# Notebook: a nanobody against a bacterial response regulator

The target is a two-component response regulator from Bacteria; the sequence used may be one domain of it. Residues in both chains are numbered sequentially as shown.

Target: MPHHIVIVEDEPVTQARLQSYFTQEGYTVSVTASGAGLREIMQNQPVDLILLDINLPDENGLMLTRALRERSTVGIILVTGRSDRIDRIVGLEMGADDYVTKPLELRELVVRVKNLLWRIDLARQAQPHTQDNCYRFAGYCLNVSRHTLERDGEPIKLTRAEYEMWWHL

Starting nanobody: QVQLQESGGGLVQAGGSLRLSCAASGSTLSIDYAGWYRQAPGKLRELVAAIYSSGLLRYADSVKGRFTISRDNAKNTVYLQMNSLKAEDTAVYYCNALFVEGYDDAEYWGQGTQVTVSS

Structure prediction before any mutation:
Amino acid sequence: MPHHIVIVEDEPVTQARLQSYFTQEGYTVSVTASGAGLREIMQNQPVDLILLDINLPDENGLMLTRALRERSTVGIILVTGRSDRIDRIVGLEMGADDYVTKPLELRELVVRVKNLLWRIDLARQAQPHTQDNCYRFAGYCLNVSRHTLERDGEPIKLTRAEYEMWWHL
Amino acid sequence: QVQLQESGGGLVQAGGSLRLSCAASGSTLSIDYAGWYRQAPGKLRELVAAIYSSGLLRYADSVKGRFTISRDNAKNTVYLQMNSLKAEDTAVYYCNALFVEGYDDAEYWGQGTQVTVSS
């Protein structure tokens, strides 16, 4: 089944632009203008990734990000205005996986969405490993105790920053 | 060049009906999104109704149950059926449409059509 993307955006043309763009890329796309609408969609269907505008009419999008992360590993990409530098930093601290700024660069956004969904798929294939505290996915083993990555038993050297990228998948 | 032409506005008594049309010309692409907006004197422009390529509809609370947006893809035309009109519906009504082709998109606005509801 194609990945399900939810677009949370209250400006109608921006919402439609994103819906059309991701639909033509082959995704299942739901749209809503509010946090309340997002919660309703999530109650009724599985959701793989949320494009979330920080500026919502009914609630603070940054606090919604935290609430979503506390209950789910769903992919979250924040959509921010150019003047919202502080909000982007806080958004990543609240658990967003990435952010993009308006005006949107659609080709870049597609790449960011594809990359995040690929990482989510890898994490879903992983099985918990009780002996080594190791997450296994797609032939990789990410050892969270040693901060190491292995492919088919062969170690892959990581920097601290690279490990944190893999862990935040 | 793409142009949007609104028609169907005019003067109508309260309780009456009007049907607005917005015809898109100059493009072979179908409309991905169309919206009707209105602006009364001294007020900000507001969304009245929208129709998405998915068939999803959106209405302002003030017009729910009275207005219906629809489209005819063969004619590249969007309609707004306005029933049970009230004085507060008096405004200039604007058509807005989005066309998407691959990684490009373009948004267009019509010139507007006046709707006046008298008591």

Every structure and every outcome here is computed by a structure prediction model; nobody has measured binding.

## CDR3 and the V13–R17 patch

The first candidate carries L98P+D104T. The L98P+D104T variant, set against the parent (here the starting design), is predicted to be a far weaker binder of the target. In the parent, L98 in CDR3 lies against target V13, A16 and R17, while D104, further along the same loop, has no lasting contact with the target. The model finds no reliable placement for the variant, so its new contacts cannot be read. Proline is smaller than leucine and may fill this greasy patch less well in this setting, but D104T changes alongside it and the two effects cannot be separated. The parent stays.

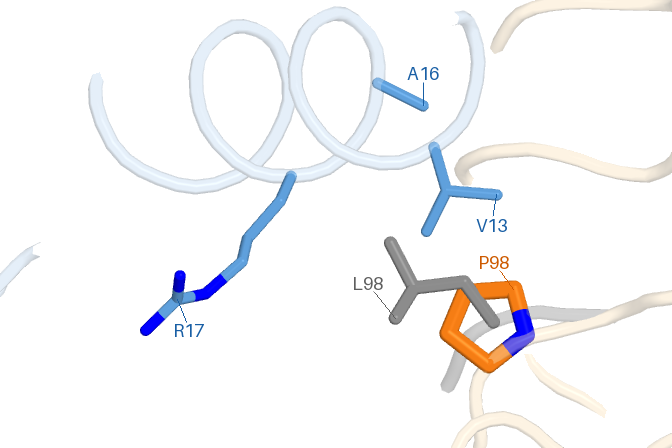
Close-up of L98P, with the variant laid onto the parent's pose: old side chain gray, new one orange, target V13, A16 and R17 blue. Dashes in these pictures mark polar contacts in a single prediction; only those that persist from model to model count as bonds in the text.

The next candidate carries L56G+L98V+E107N. Quick pass on L56G+L98V+E107N: it is predicted to hurt binding badly. L56 in CDR2 only just reaches target V31. L98 covers V13, A16 and R17, and E107, at the far end of CDR3, also rests on V13. Once again the model settles on no trustworthy pose. All three replacements are smaller than the originals, so a loss of buried surface is a plausible reason, though no single mutation can be blamed. The parent is unchanged.

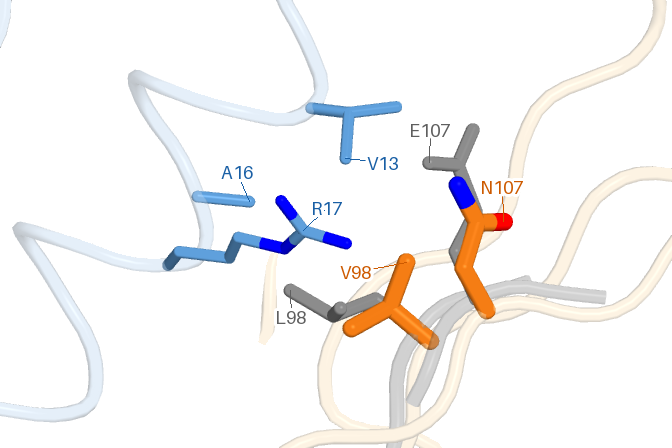
Close-up of L98V and E107N, with target V13, A16 and R17.

## Tyrosines 33 and 103

This candidate carries Y33F+Y103F, which removes one hydroxyl from CDR1 and one from CDR3. If the parent is edited by Y33F+Y103F, it is predicted to bind the target about as strongly. F33 keeps the tyrosine's contacts with target P12, V13 and A16. Y103 starts out against target Y21 and R107 with a hydrogen bond to E25. F103 gives up that bond but stays on Y21 and R107, adds V110, and its backbone now hydrogen-bonds to Y21. Phenylalanine retains the aromatic ring, which probably explains why so much of the packing survives. With no predicted gain, the parent is kept.

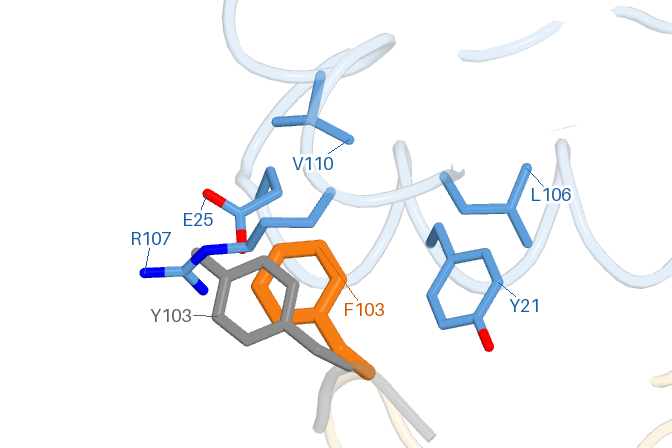
Close-up of Y103F, with target Y21, E25, L106, R107 and V110.

The following candidate carries V100F+G102D+Y103D, three changes within four residues of CDR3. The V100F+G102D+Y103D variant, set against the parent, is predicted to be a far weaker binder of the target. Before the change, V100 touches target S20, the backbone of G102 hydrogen-bonds to Q24, and Y103 combines its packing on Y21 and R107 with the bond to E25. Afterwards the model offers no dependable pose. Y103D swaps an aromatic ring for a negative charge near the target's own acidic E25, an unfavorable pairing that may contribute, but the other two mutations could matter as much. The parent remains.

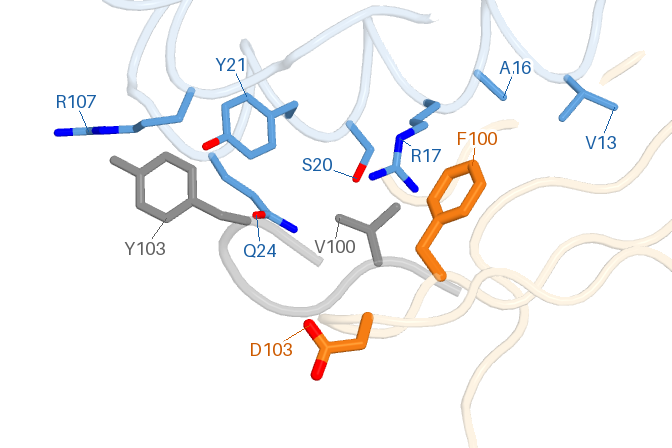
Close-up of V100F and Y103D, with target V13, A16, R17, S20, Y21, Q24 and R107.

## CDR1 and CDR3 around P12

This candidate carries Y33V+L98P, pairing a new CDR1 residue with the proline tried earlier. Quick pass on Y33V+L98P: it is predicted to help binding. V33 still touches target P12 and A16 but leaves V13. P98 rests on V13 and A16 and leaves R17. The whole pose shifts: Y37 now packs on and hydrogen-bonds to target E11, and A50 reaches P12. In exchange, D32 loses its hydrogen bond to S20, and Y52 loses its hydrogen bond to Q15 and its packing on A16. Two smaller side chains may give the binder room to resettle, though their separate shares are unknown. This variant becomes the parent.

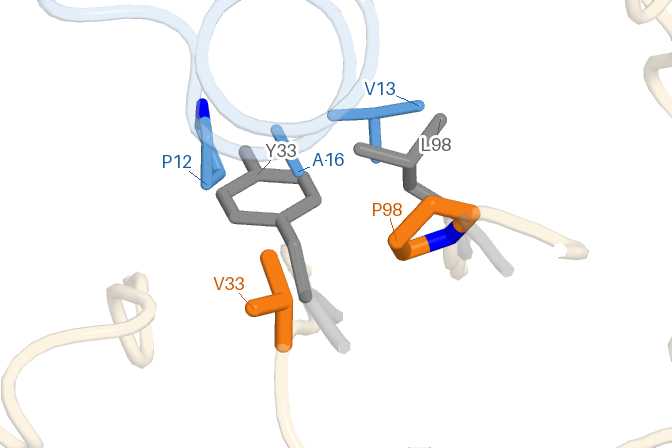
Close-up of Y33V and L98P, with the old binder laid onto the new pose and target P12, V13 and A16 drawn.

Next comes G35L+Y103H+D105Y, with one mutation in CDR1 and two in CDR3. If the new parent is edited by G35L+Y103H+D105Y, it is predicted to bind the target far less strongly. In this parent G35 sits at the edge of target P12, Y103 packs on Y21 and Q24 with a hydrogen bond to Q24, and D105 lies close to R17 without a firm contact. The variant returns no pose worth reading. Leucine and tyrosine add bulk at positions 35 and 105, which could be hard to accommodate, but Y103H is not ruled out as a cause. The parent is retained.

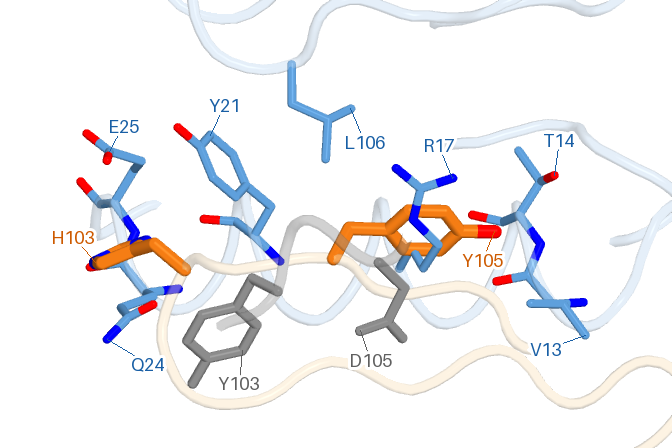
Close-up of Y103H and D105Y, with the variant laid onto the parent's pose and target V13, T14, R17, Y21, Q24, E25 and L106 drawn.

The next candidate carries D32S+V33Y, restoring the starting tyrosine at position 33. The D32S+V33Y variant, set against the parent, is predicted to be a far weaker binder of the target. D32 has no lasting target contact in this pose, whereas V33 packs on target P12 and A16. No confident arrangement emerges for the variant. Tyrosine is much larger than valine and may no longer fit the resettled CDR1, although D32S changes at the same time. The parent stays in place.

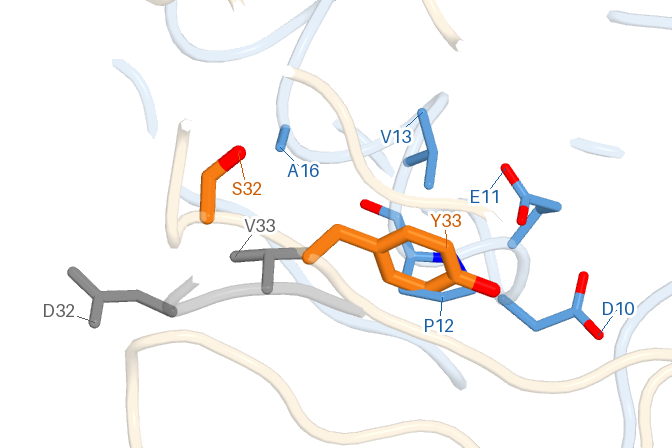
Close-up of V33Y and D32S, with the variant laid onto the parent's pose and target D10, E11, P12, V13 and A16 drawn.

## The R17 side of CDR3

This candidate carries N96Y+D105Y. Quick pass on N96Y+D105Y: it is predicted to hurt binding severely. N96, early in CDR3, packs on target V13, and D105 only approaches R17. The model cannot place the variant with any certainty. Both mutations put a large ring where a smaller polar side chain had been, so crowding is a reasonable guess, with the blame unassigned between them. The parent is not replaced.

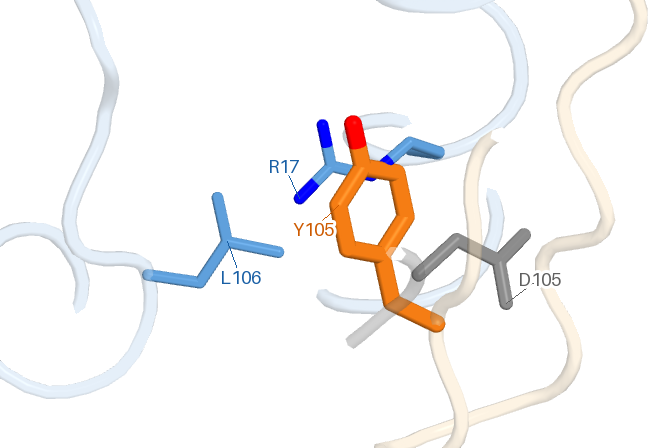
Close-up of D105Y, with the variant laid onto the parent's pose and target R17 and L106 drawn.

The next candidate carries A34M+G35P+Y103F. If the parent is edited by A34M+G35P+Y103F, it is predicted to bind the target far less strongly. A34 and G35 both skirt target P12 in CDR1, while Y103 holds Y21 and Q24 and hydrogen-bonds to Q24. The variant's pose is too uncertain to interpret. Y103F was tolerated earlier, in another pose and alongside another mutation, so the larger residues at 34 and 35 are the likelier problem, but this remains an inference. The parent carries on.

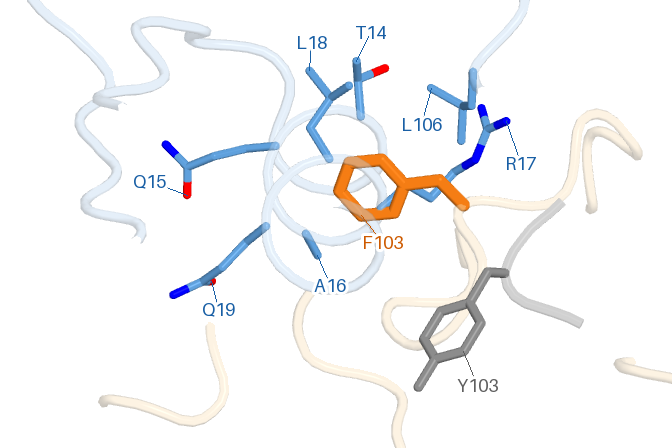
Close-up of Y103F, with the variant laid onto the parent's pose and target T14, Q15, A16, R17, L18, Q19 and L106 drawn.

Now G35S+D105S, a serine in each of CDR1 and CDR3. The G35S+D105S variant, set against the parent, is predicted to be a stronger binder of the target. S35 stays at the margin of target P12, as G35 did. S105 does more than the aspartate it replaces, packing on R17 and hydrogen-bonding to it. Elsewhere R58 forms a salt bridge with D10 and V100 packs on R17 and S20, while Y37 leaves E11 and L47 leaves P12. A small, polar serine appears to suit the space beside R17, though G35S may also contribute. This variant becomes the parent.

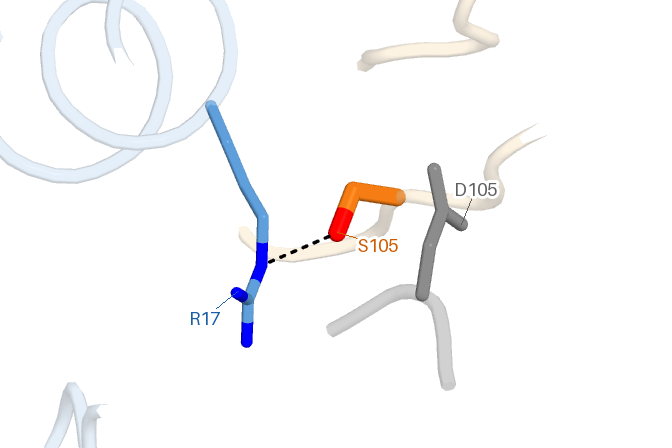
Close-up of D105S, with target R17.

## Y103 and its neighbors

This candidate carries Y103D+S105D, placing two acids in CDR3. Quick pass on Y103D+S105D: it is predicted to hurt binding by a wide margin. Y103 now packs on target Y21, Q24 and E25 and hydrogen-bonds to E25; S105 packs on and hydrogen-bonds to R17. The variant yields no pose to rely on. An acid at 105 could in principle pair with R17, so the loss of the ring at 103, with a negative charge arriving near E25, is the more natural suspect. The test does not separate them. The parent holds.

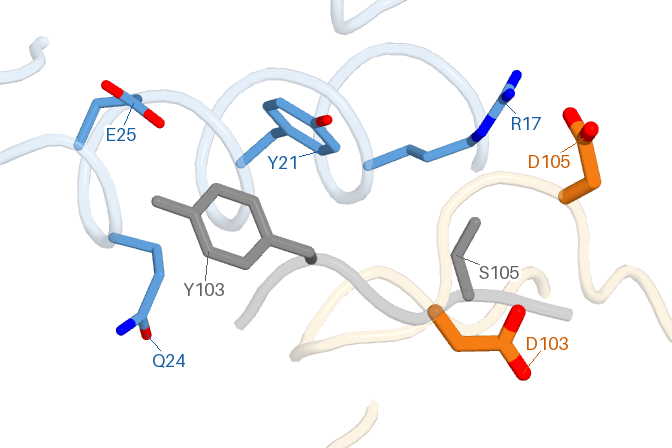
Close-up of Y103D and S105D, with the variant laid onto the parent's pose and target R17, Y21, Q24 and E25 drawn.

## CDR1, CDR2 and CDR3 together

The next candidate carries V33Y+S53G+P98L, one mutation per loop. If the parent is edited by V33Y+S53G+P98L, it is predicted to bind the target far less strongly. This time the contacts can be read. Y33 touches target P12, V13 and A16, one residue more than V33. L98 trades V13 for A16 and R17. G53 has no side chain to keep S53's hydrogen bond to Q19. The pose shifts, and Y52 loses its hydrogen bond to the backbone of D10 and its packing on P12 and A33, gaining a hydrogen bond to Q15 and packing on A16; D32 bonds to S20. The larger residues at 33 and 98 may push the binder out of its better seat. The parent is kept.

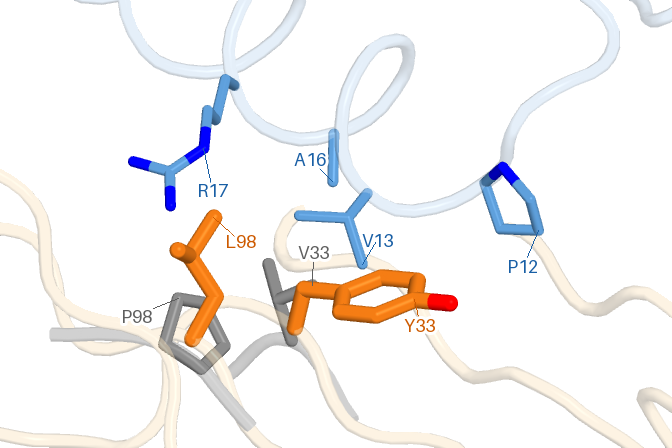
Close-up of V33Y and P98L, with the old binder laid onto the new pose and target P12, V13, A16 and R17 drawn.

Then D32S+P98L. The D32S+P98L variant, set against the parent, is predicted to be a far weaker binder of the target. Position 32 has no lasting target contact before or after. L98 keeps V13 and adds R17, L47 gains P12, and Y52 gains a hydrogen bond to Q15. Against that, Y52 loses its bond to the backbone of D10 and its packing on A33, and S53 loses its bond to Q19. The lost polar contacts in CDR2 may outweigh the added greasy ones, but the size of the drop is not fully explained. The parent stays.

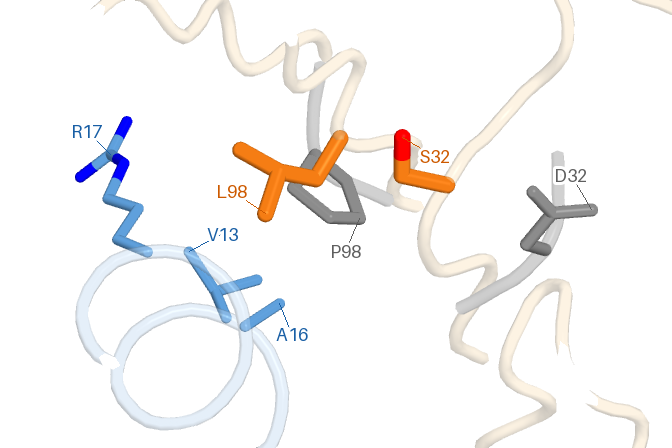
Close-up of P98L and D32S, with target V13, A16 and R17.

This candidate carries V100P+G102P, two prolines in CDR3. Quick pass on V100P+G102P: it is predicted to hurt binding drastically. V100 had packed on target A16, R17 and S20, and the backbone of G102 had hydrogen-bonded to S20. Neither proline keeps a lasting contact, and Y103 loses Y21, Q24 and its bond to E25. New contacts from S35 and Y37 to E11 do not compensate. Proline is rigid and its backbone has less hydrogen-bonding capacity, which may disrupt this stretch, though the two positions are not tested apart. The parent is unaltered.

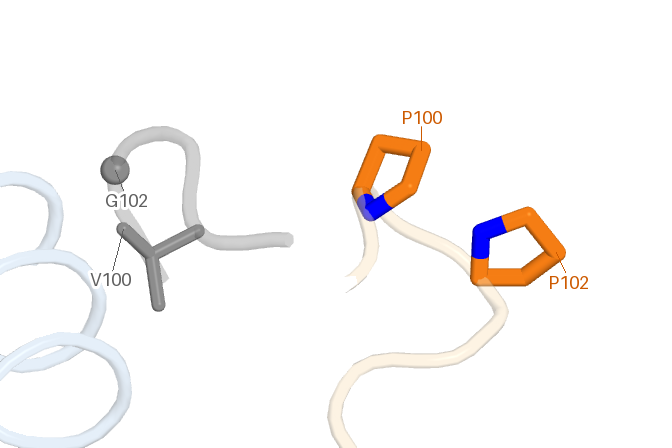
Close-up of V100P and G102P, with the old binder laid onto the new pose and no target residue near enough to be drawn.

## Positions at the edge of the interface

This candidate carries S35G+L56S+D104T. If the parent is edited by S35G+L56S+D104T, it is predicted to bind the target more strongly. G35 remains on the fringe of target P12, and positions 56 and 104 have no lasting target contact before or after. L47 regains its packing on P12, while R58 gives up its salt bridge with D10. These contacts do not account for the gain. Replacing an exposed leucine with serine can suit a watery surface, but that is only a guess. This variant becomes the parent.

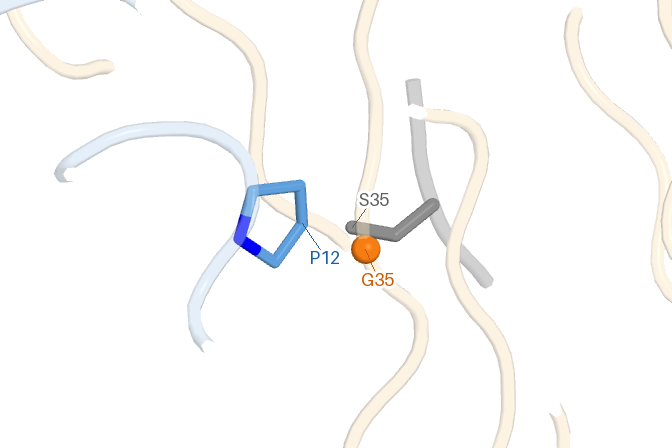
Close-up of S35G, with target P12.

The next candidate carries I51W+Y103F+S105A. The I51W+Y103F+S105A variant, set against the parent, is predicted to be a far weaker binder of the target. I51 in CDR2 lies just beside target P12, Y103 bonds to E25, and S105 bonds to R17. The model reaches no firm pose. Y103F and S105A each remove a hydroxyl, and I51W adds considerable bulk; either kind of change could be responsible. The parent is not displaced.

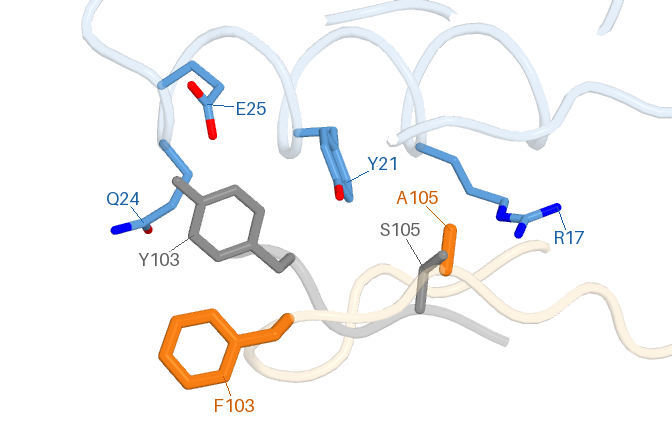
Close-up of Y103F and S105A, with the variant laid onto the parent's pose and target R17, Y21, Q24 and E25 drawn.

## The final complex

The best design is the S35G+L56S+D104T variant. It differs from the start by Y33V, L56S, L98P, D104T and D105S, and it is predicted to bind far more strongly than the starting nanobody.

Final nanobody: QVQLQESGGGLVQAGGSLRLSCAASGSTLSIDVAGWYRQAPGKLRELVAAIYSSGSLRYADSVKGRFTISRDNAKNTVYLQMNSLKAEDTAVYYCNAPFVEGYTSAEYWGQGTQVTVSS

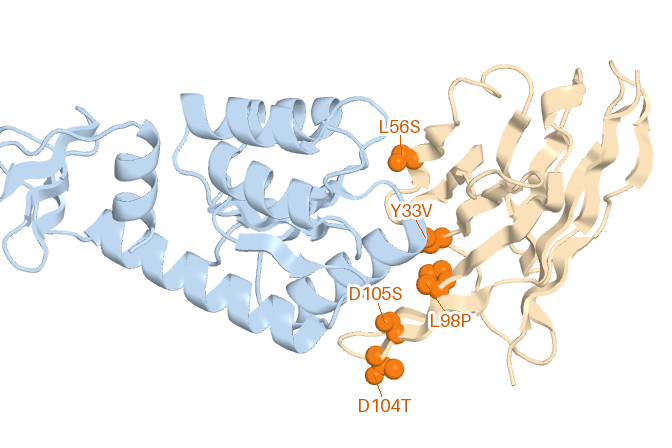
The whole final complex, target pale blue and binder pale orange, with the side chains that differ from the start as orange spheres.

## What this target wants from a binder

The predictions favor compact, greasy side chains over target P12, V13 and A16. Binder V33 and P98 fill this role, helped by L47 and A50. Once they are in place, returning to Y33 or L98 is predicted to cost a great deal, always in combination with another mutation. Context matters: L98P fares badly beside D104T in the starting design, yet both belong to the final one.

Beside target R17, the predictions favor a small polar residue. S105 bonds there, while tyrosine, alanine and a return to aspartate all appear in failing combinations. Next to it, V100 covers A16, R17 and S20, and the backbone of G102 bonds to S20. Phenylalanine or proline at 100, and aspartate or proline at 102, are best avoided, though these positions were only changed together.

At target Y21, Q24 and E25, position 103 favors an aromatic ring, preferably tyrosine, whose hydrogen bond reaches E25. Phenylalanine is tolerated once and fails twice in company; aspartate fails both times, and histidine once.

In CDR2, Y52 bonds to the backbone of D10 and S53 bonds to Q19. Both contacts are missing from two much weaker variants, so they look worth protecting. R58, which reaches S34, was never varied. Near P12, position 35 accepts glycine or serine, while combinations with leucine or proline there fail.